Client: The target is a TRAM domain-containing protein from Natrialbaceae. Its site is mostly loops, with acidic and basic side chains close together, so a charge that suits one neighbor may repel the next. How does a minibinder cope?

Target: MTELTIPRDAGTEEASALVKEHVAVGDKVEIREADRTGGDDVAMTGEVTGIEPGYLELDGQSPKNGSPRYDEIRTVTRVDAETGGH

Starting binder: SNYSKEEKIVYALGKRLLYEYEEEGLLENPYNVIDAIRETLKKYGFDSEKYAIFMLKTFLKYYEIYLRRKAAQ

Modelled complex:
Amino acid sequence: MTELTIPRDAGTEEASALVKEHVAVGDKVEIREADRTGGDDVAMTGEVTGIEPGYLELDGQSPKNGSPRYDEIRTVTRVDAETGGH
Amino acid sequence: SNYSKEEKIVYALGKRLLYEYEEEGLLENPYNVIDAIRETLKKYGFDSEKYAIFMLKTFLKYYEIYLRRKAAQ
């Protein structure tokens, strides 16, 4: 399954466990972050460079520089290398 | 996302501002956020009247996530 949806009420521990089962370092992923106001989702893409205790590191970045904390994630989608995005 | 290129940058700045407040220990009493937003927008060359509310909404989105995280601890 290429898309993981994290339950809305999941905290960091549950979300982290789900992400760790879904991705590995080196995977390219698309992340959509939770939107509680009904507005547009913000999507980001990157290569998983670390699966840290509190956040999924993309492209070597800290959370301040864009990498999502687990409790900020709505969906994680693995992007196959062959698809090259869209 | 439906956001313009400028909106995507301002969104990233709003998220970053929340994290800077967190690093400084300011989220227990987030003071002067509007001023910080205006200063950031001016620094990066964005029209503050056009983008201040959007950046504030972004900051508040992540502030609500922070509050839920703290409540779960």
């Amino acid at each position: 399954m290429t898309e993981l949806t994290i339950p809305r009420d999941a905290g960091t521990e549950e979300a982290s466990a789900l992400v760790k089962e879904h991705v590995a370092v080196g995977d390219k992923v698309e992340i959509r972050e939770a939107d509680r106001t009904g507005g547009d989702d913000v999507a980001m893409t990157g290569e998983v460079t670390g699966i840290e205790p509190g956040y999924l590191e993309l492209d070597g970045q800290s959370p301040k520089n864009g990498s999502p904390r687990y409790d900020e994630i709505r969906t994680v989608t693995r992007v196959d290398a062959e698809t090259g995005g869209h | 996302s439906n956001y313009s290129k400028e909106e995507k940058i301002v969104y990233a700045l709003g998220k970053r501002l929340l994290y800077e407040y967190e690093e400084e220990g300011l989220l227990e009493n987030p003071y002067n956020v509007i001023d910080a937003i205006r200063e950031t927008l001016k620094k990066y060359g964005f029209d503050s009247e056009k983008y201040a509310i959007f950046m504030l909404k972004t900051f508040l989105k992540y502030y609500e996530i922070y509050l839920r995280r703290k409540a779960a601890q």

Consultant: Every structure and outcome here is computed, and none is measured. On binder helix 1, Lys15 forms salt bridges with target Glu33 and Glu72, while Tyr19 lies against target Pro63, Lys64 and Arg69. Helix 3 meets target Glu33, Arg36, Asp71 and Glu72. Each trial edits the incumbent, the best design so far, beginning with this one.

Client: Suppose K15H/Y62D goes into the binder. What happens to binding?

Consultant: It is predicted to weaken sharply, with no reliable placement on the target. Binder Lys15 and Tyr62 both engage target Glu33 and Glu72. A mostly neutral histidine and an added carboxylate probably suit those acids poorly.

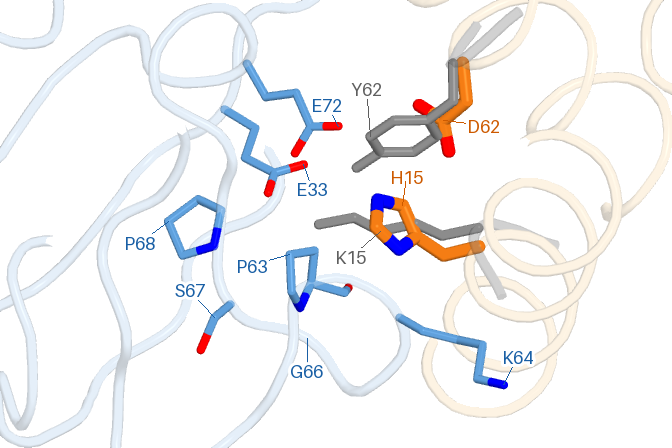
K15H/Y62D overlaid on the earlier pose, with old side chains gray, new ones orange and target residues, including Glu33 and Glu72, blue. Each close-up shows one of several predicted models, with close polar atoms joined by dashes; some don't hold up in repeat predictions, and the text doesn't count them.

Client: Does binding survive K15R/Y19K/R69M intact?

Consultant: No, predicted binding falls steeply, and the pose becomes uncertain. Position 15 stays positive, but the binder gives up the Tyr19 ring and its own Arg69, which pairs with target Asp71 and Glu72. Any of these could matter.

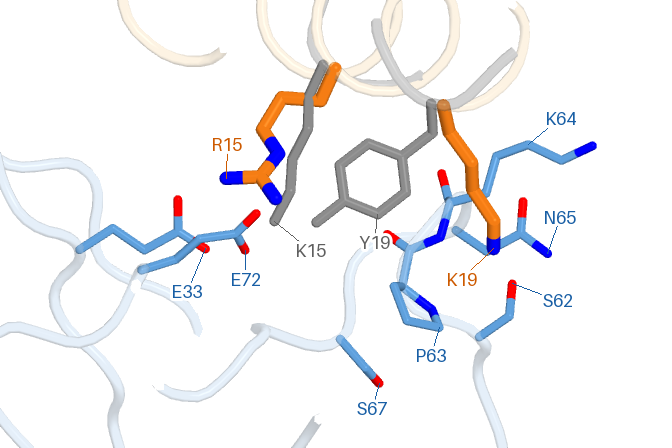
K15R/Y19K overlaid on the earlier pose, near target Glu33, Lys64 and Glu72.

Client: With K15T/E20Q/K61M, is binding tightened or loosened?

Consultant: Greatly loosened, by the look of the prediction, which settles on no pose. Threonine cannot reproduce binder Lys15's salt bridges, nor methionine binder Lys61's hydrogen bond to the target Ala34 backbone. Binder Glu20 only grazes target Lys64.

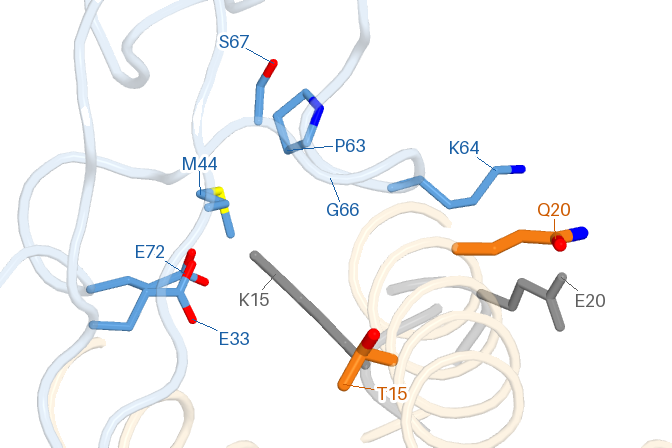
K15T/E20Q overlaid on the earlier pose, near target Glu33, Lys64 and Glu72.

Client: What would Y19A/Y62W/R68N do?

Consultant: Binding is expected to weaken greatly, with no trustworthy new contacts. Alanine removes binder Tyr19's packing and its hydrogen bonds to target Arg69 and Glu72. The other edits disturb contacts with target Glu33 and Arg36, so the cause is unresolved.

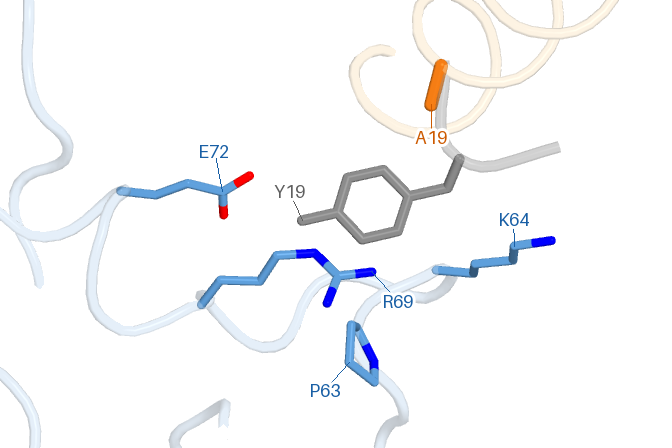
Y19A beside target Pro63, Lys64, Arg69 and Glu72.

Client: Does binding hold up under R16Q/Y19S?

Consultant: No, it is modelled as far weaker, without a dependable pose. Glutamine might ease binder Arg16's repulsion from target Lys64, but that arginine also hydrogen-bonds to target Asn65. Serine is probably too small to replace the tyrosine ring.

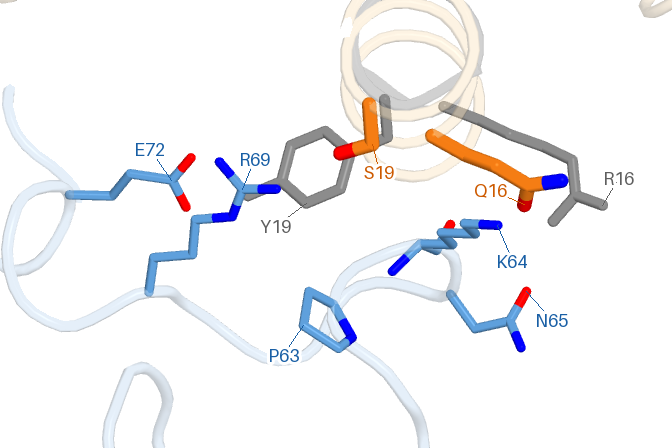
R16Q/Y19S beside target Pro63, Lys64 and Asn65.

Client: Does Y19R/R69K tighten or loosen binding?

Consultant: It loosens it severely in the prediction, leaving the placement unclear. Binder position 69 keeps its charge, while arginine at 19 would bring a positive charge near target Lys64 and Arg69, plausibly a poor trade for aromatic packing.

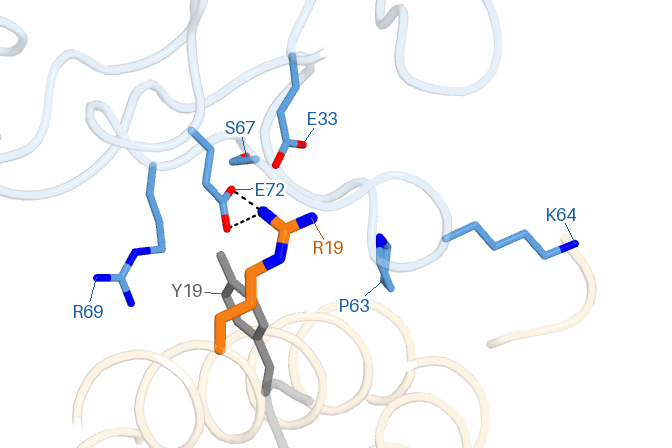
Y19R beside target Pro63, Lys64 and Arg69.

Client: Suppose the binder carries K15R/Y19E/E23Y. What follows?

Consultant: A large predicted loss, and no credible pose. Glutamate at binder position 19 might complement the basic residues nearby, but it lacks a flat packing face. Binder Glu23's salt bridge to target Lys64 is removed too.

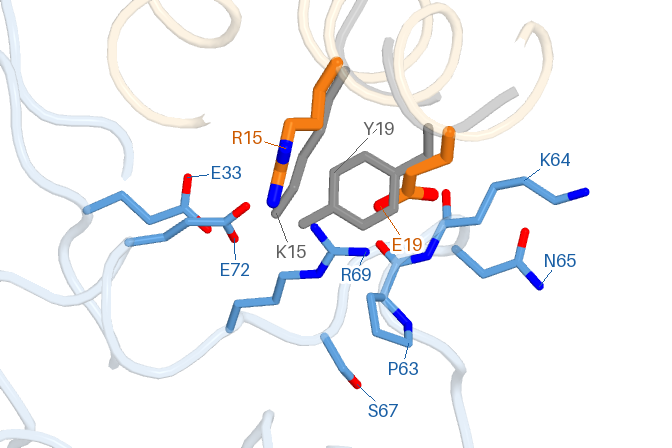
K15R/Y19E overlaid on the earlier pose, near target Glu33, Lys64 and Arg69.

Client: Does binding survive R16L/Y19I?

Consultant: No, computed binding drops heavily, and the new contacts are unknown. These hydrocarbon side chains cannot supply the hydrogen bonds from binder Arg16 and Tyr19 to target Asn65, Arg69 and Glu72. Hydrophobicity alone seems insufficient here.

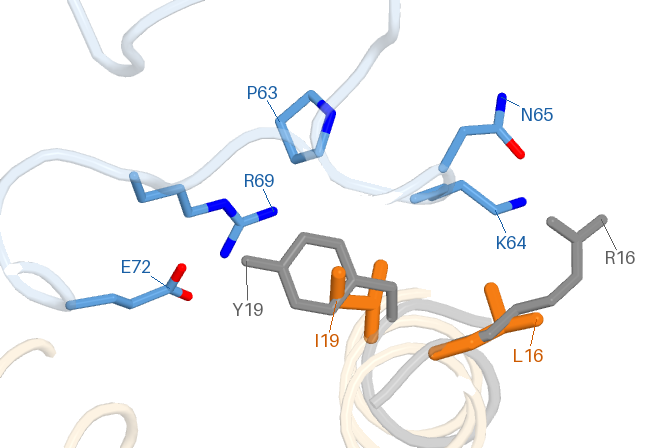
R16L/Y19I beside target Lys64, Asn65 and Glu72.

Client: With Y11R/E22K, is it tighter or looser?

Consultant: Much looser, as modelled, with no settled arrangement. Binder Tyr11 rests on target Val42, an unlikely partner for a charge. Binder Glu22 pairs with target Arg69, so lysine could turn attraction into repulsion.

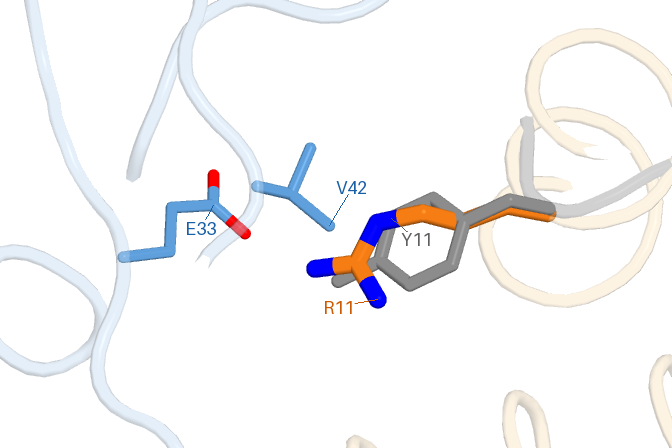
Y11R overlaid on the earlier pose, near target Glu33 and Val42.

Client: What happens if R16T/E23T/I65K is introduced?

Consultant: Predicted binding weakens drastically, and the pose is in doubt. Binder Arg16 and Glu23 both lean on target Lys64, which short threonines may not reach. Lysine at binder position 65 could suit target Asp71 and Glu72, where isoleucine packs, but any benefit is hidden.

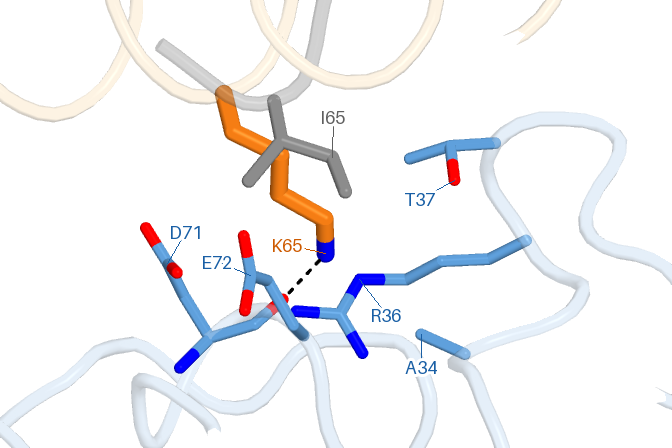
I65K beside target Arg36, Asp71 and Glu72.

Client: Does binding stay intact with E22L/E23N/R68V?

Consultant: No, a large decline is predicted, with no reliable complex. Valine removes the like-charge encounter between binder Arg68 and target Arg36, but may cost packing. The other edits remove salt bridges to target Arg69 and Lys64.

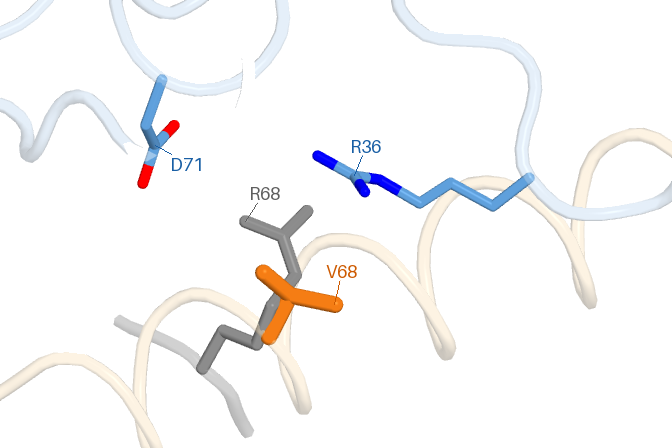
R68V beside target Arg36 and Asp71.

Client: Is binding tightened or loosened by E22S/R68W?

Consultant: Loosened a great deal, the prediction suggests, with the placement unresolved. Tryptophan could in principle stack on target Arg36, while serine forfeits the salt bridge to target Arg69. Their effects cannot be separated.

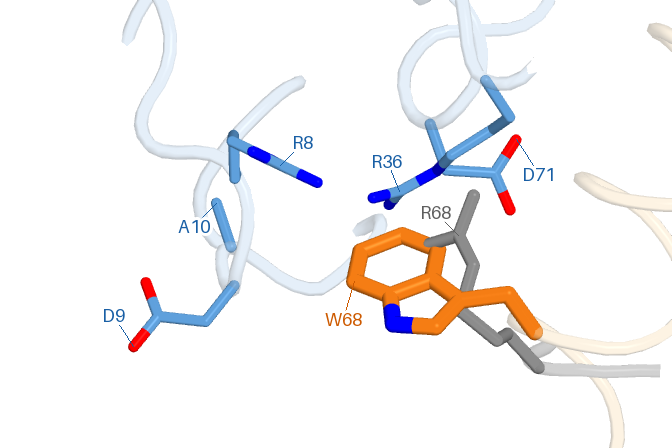
R68W beside target Arg8, Arg36 and Asp71.

Client: Suppose K15L/Y19W is introduced. What then?

Consultant: Binding is expected to be far weaker, with no convincing pose. Tryptophan keeps binder position 19 aromatic but lacks the hydroxyl, and leucine offers target Glu33 and Glu72 no countercharge. The starting design remains the incumbent.

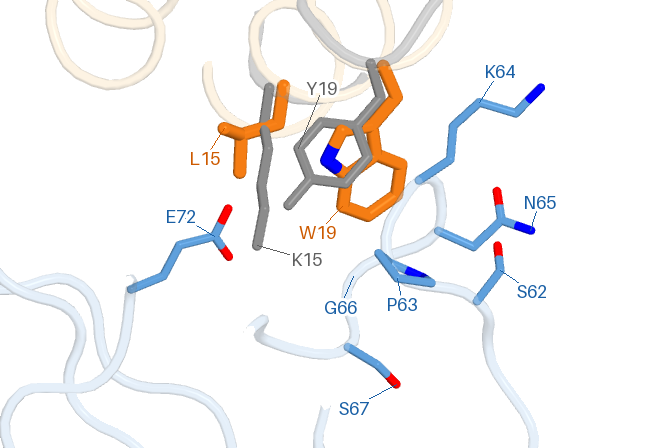
K15L/Y19W overlaid on the earlier pose, near target Pro63, Lys64 and Glu72.

Client: Does binding survive T58A/E64S/I65F intact?

Consultant: Yes, and it is predicted to improve. Where binder Ile65 meets target Asp71 and Glu72, Phe65 meets target Ala34 and Glu72. Binder Ser64 now brushes target Arg36, and position 58 makes no lasting contact. Elsewhere, binder Lys61 gains a salt bridge to target Glu33, and binder Lys15 and Arg68 hydrogen-bond to the target backbone at Gly66 and Arg8, respectively. The ring may seat helix 3 better, though no edit is isolated. All three enter the incumbent.

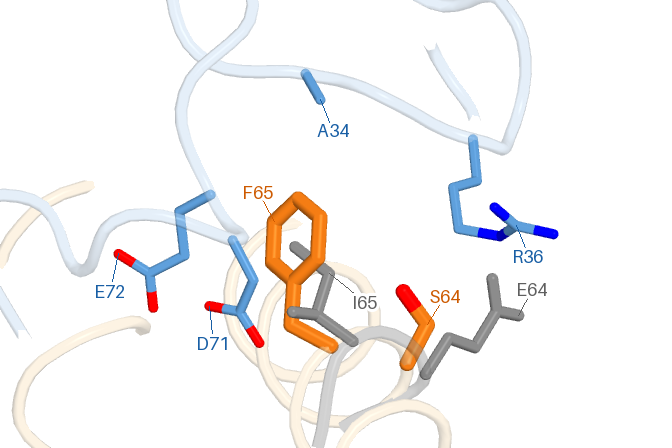
E64S/I65F beside target Ala34, Arg36, Asp71 and Glu72.

Client: With Y11W/L18M, is binding tightened or loosened?

Consultant: Tightened, going by the prediction. Binder Trp11 rests on target Val42 as tyrosine does, perhaps covering it more fully. Binder position 18 has no persistent target contact either way, but could act through internal packing. Both edits carry forward.

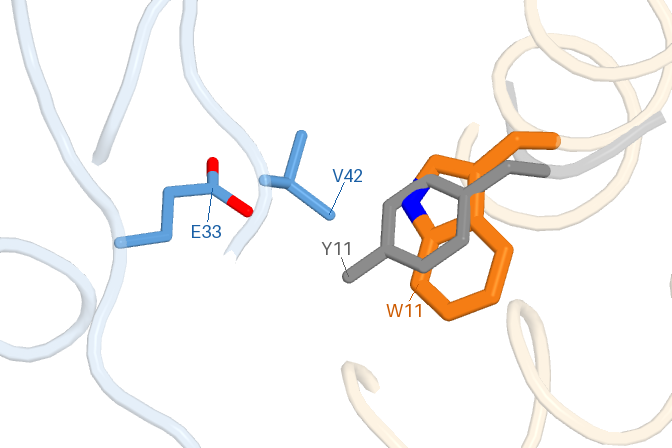
Y11W beside target Glu33 and Val42.

Client: What would Y44K/F54L do to binding?

Consultant: It is expected to improve, so this becomes the incumbent. Neither position, on binder helices 2 and 3, steadily touches the target before or after, so direct contacts do not explain it. Binder Trp11, Lys57 and Lys61 gain packing against target Asp40, Thr37 and Arg36, respectively, while binder Tyr3 leaves target Asp40. The helices may settle differently.

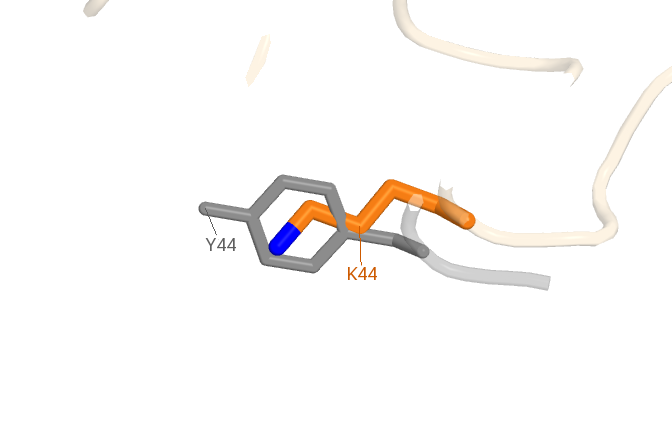
Y44K, with no target residue close enough to draw.

Client: Does binding hold up under E20F/K57V?

Consultant: No, it is modelled as much weaker. Binder Phe20 only skims target Lys64, like the glutamate it replaces, while Val57 loses lysine's contact with target Thr37. Binder Trp11 and Lys61 also lose packing on target Asp40, and Lys61 on target Arg36. A slacker hold on that loop may outweigh contacts gained with target Val42 and Glu72. The incumbent stays.

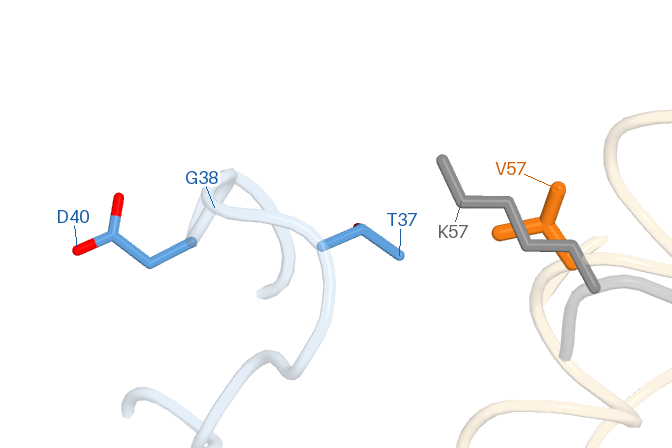
K57V beside target Thr37, Gly38 and Asp40.

Client: Does K15R/E23L tighten or loosen binding?

Consultant: It loosens predicted binding greatly. Binder Arg15 keeps the salt bridges to target Glu33 and Glu72, but hydrogen-bonds to the target backbone at Pro63 and Ser67 instead of Gly66. Binder Leu23 loses the packing and salt bridge with target Lys64. Despite new salt bridges elsewhere, some packing on target Arg36, Thr37 and Asp40 goes too. Either edit could be responsible, and neither is kept.

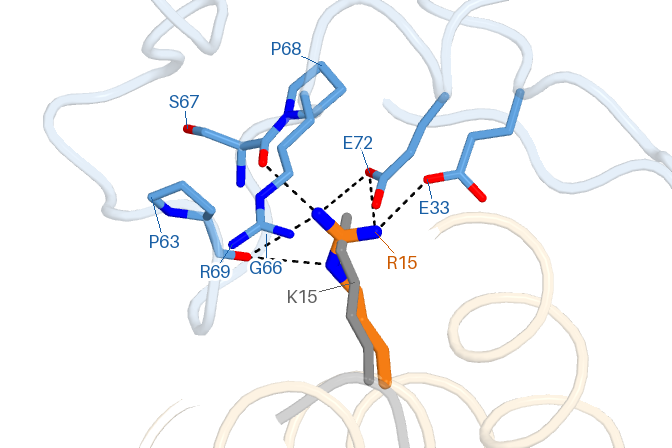
K15R beside target Glu33, Pro63, Gly66, Ser67 and Glu72.

Client: Suppose S1P/K15L goes in. What happens?

Consultant: Binding is predicted to weaken severely, with no dependable pose. Binder Ser1 touches target Asp41, so proline may matter, but the likelier cost is losing binder Lys15's salt bridges and its hydrogen bond to target Gly66. The incumbent is unchanged.

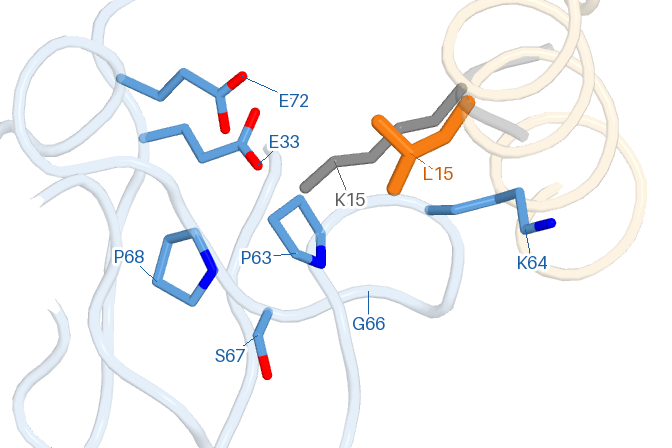
K15L overlaid on the earlier pose, near target Glu33, Gly66 and Glu72.

Client: Which design is best overall?

Consultant: The one carrying Y11W/L18M/Y44K/F54L/T58A/E64S/I65F. It is predicted to bind far better than the start, with a confidently modelled interface.

Final binder: SNYSKEEKIVWALGKRLMYEYEEEGLLENPYNVIDAIRETLKKKGFDSEKYAILMLKAFLKYYSFYLRRKAAQ

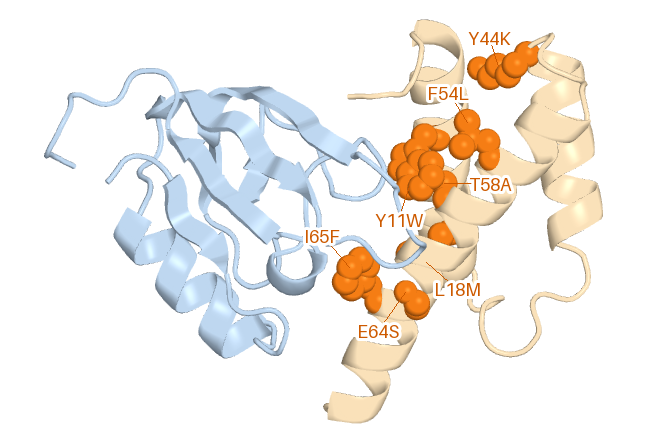
The whole final complex, with the target pale blue, the binder pale orange and side chains that differ from the start as orange spheres.

Client: So what does this target want from a binder?

Consultant: The predictions favor locally matched charges with aromatic packing between them. On binder helix 1, that means Lys15 for target Glu33 and Glu72, Tyr19 to cover target Pro63, Lys64 and Arg69 while hydrogen-bonding to Glu72, Arg16 for target Asn65, and Glu23 for target Lys64. A broad ring at binder position 11 covers target Asp40 and Val42.

On binder helix 3, they favor Tyr62 and Phe65 against target Glu72 and its neighbors, and Arg69 paired with target Asp71. The binder's long Lys57 and Lys61 reach the target loop around Thr37, with Lys61 also bridging to target Glu33 and Asp40, while its small Ser64 hydrogen-bonds to target Arg36. Positions outside the interface can help too.

They disfavor stripping out those charges or rings. Every trial replacing binder Lys15, Tyr19 or Glu23 fares far worse, although always alongside other edits, so each residue's importance is an inference. Nor do they support removing an arginine merely because it sits near a like charge: binder Arg16, Arg68 and Arg69 all do, yet each also makes a hydrogen bond or salt bridge to the target.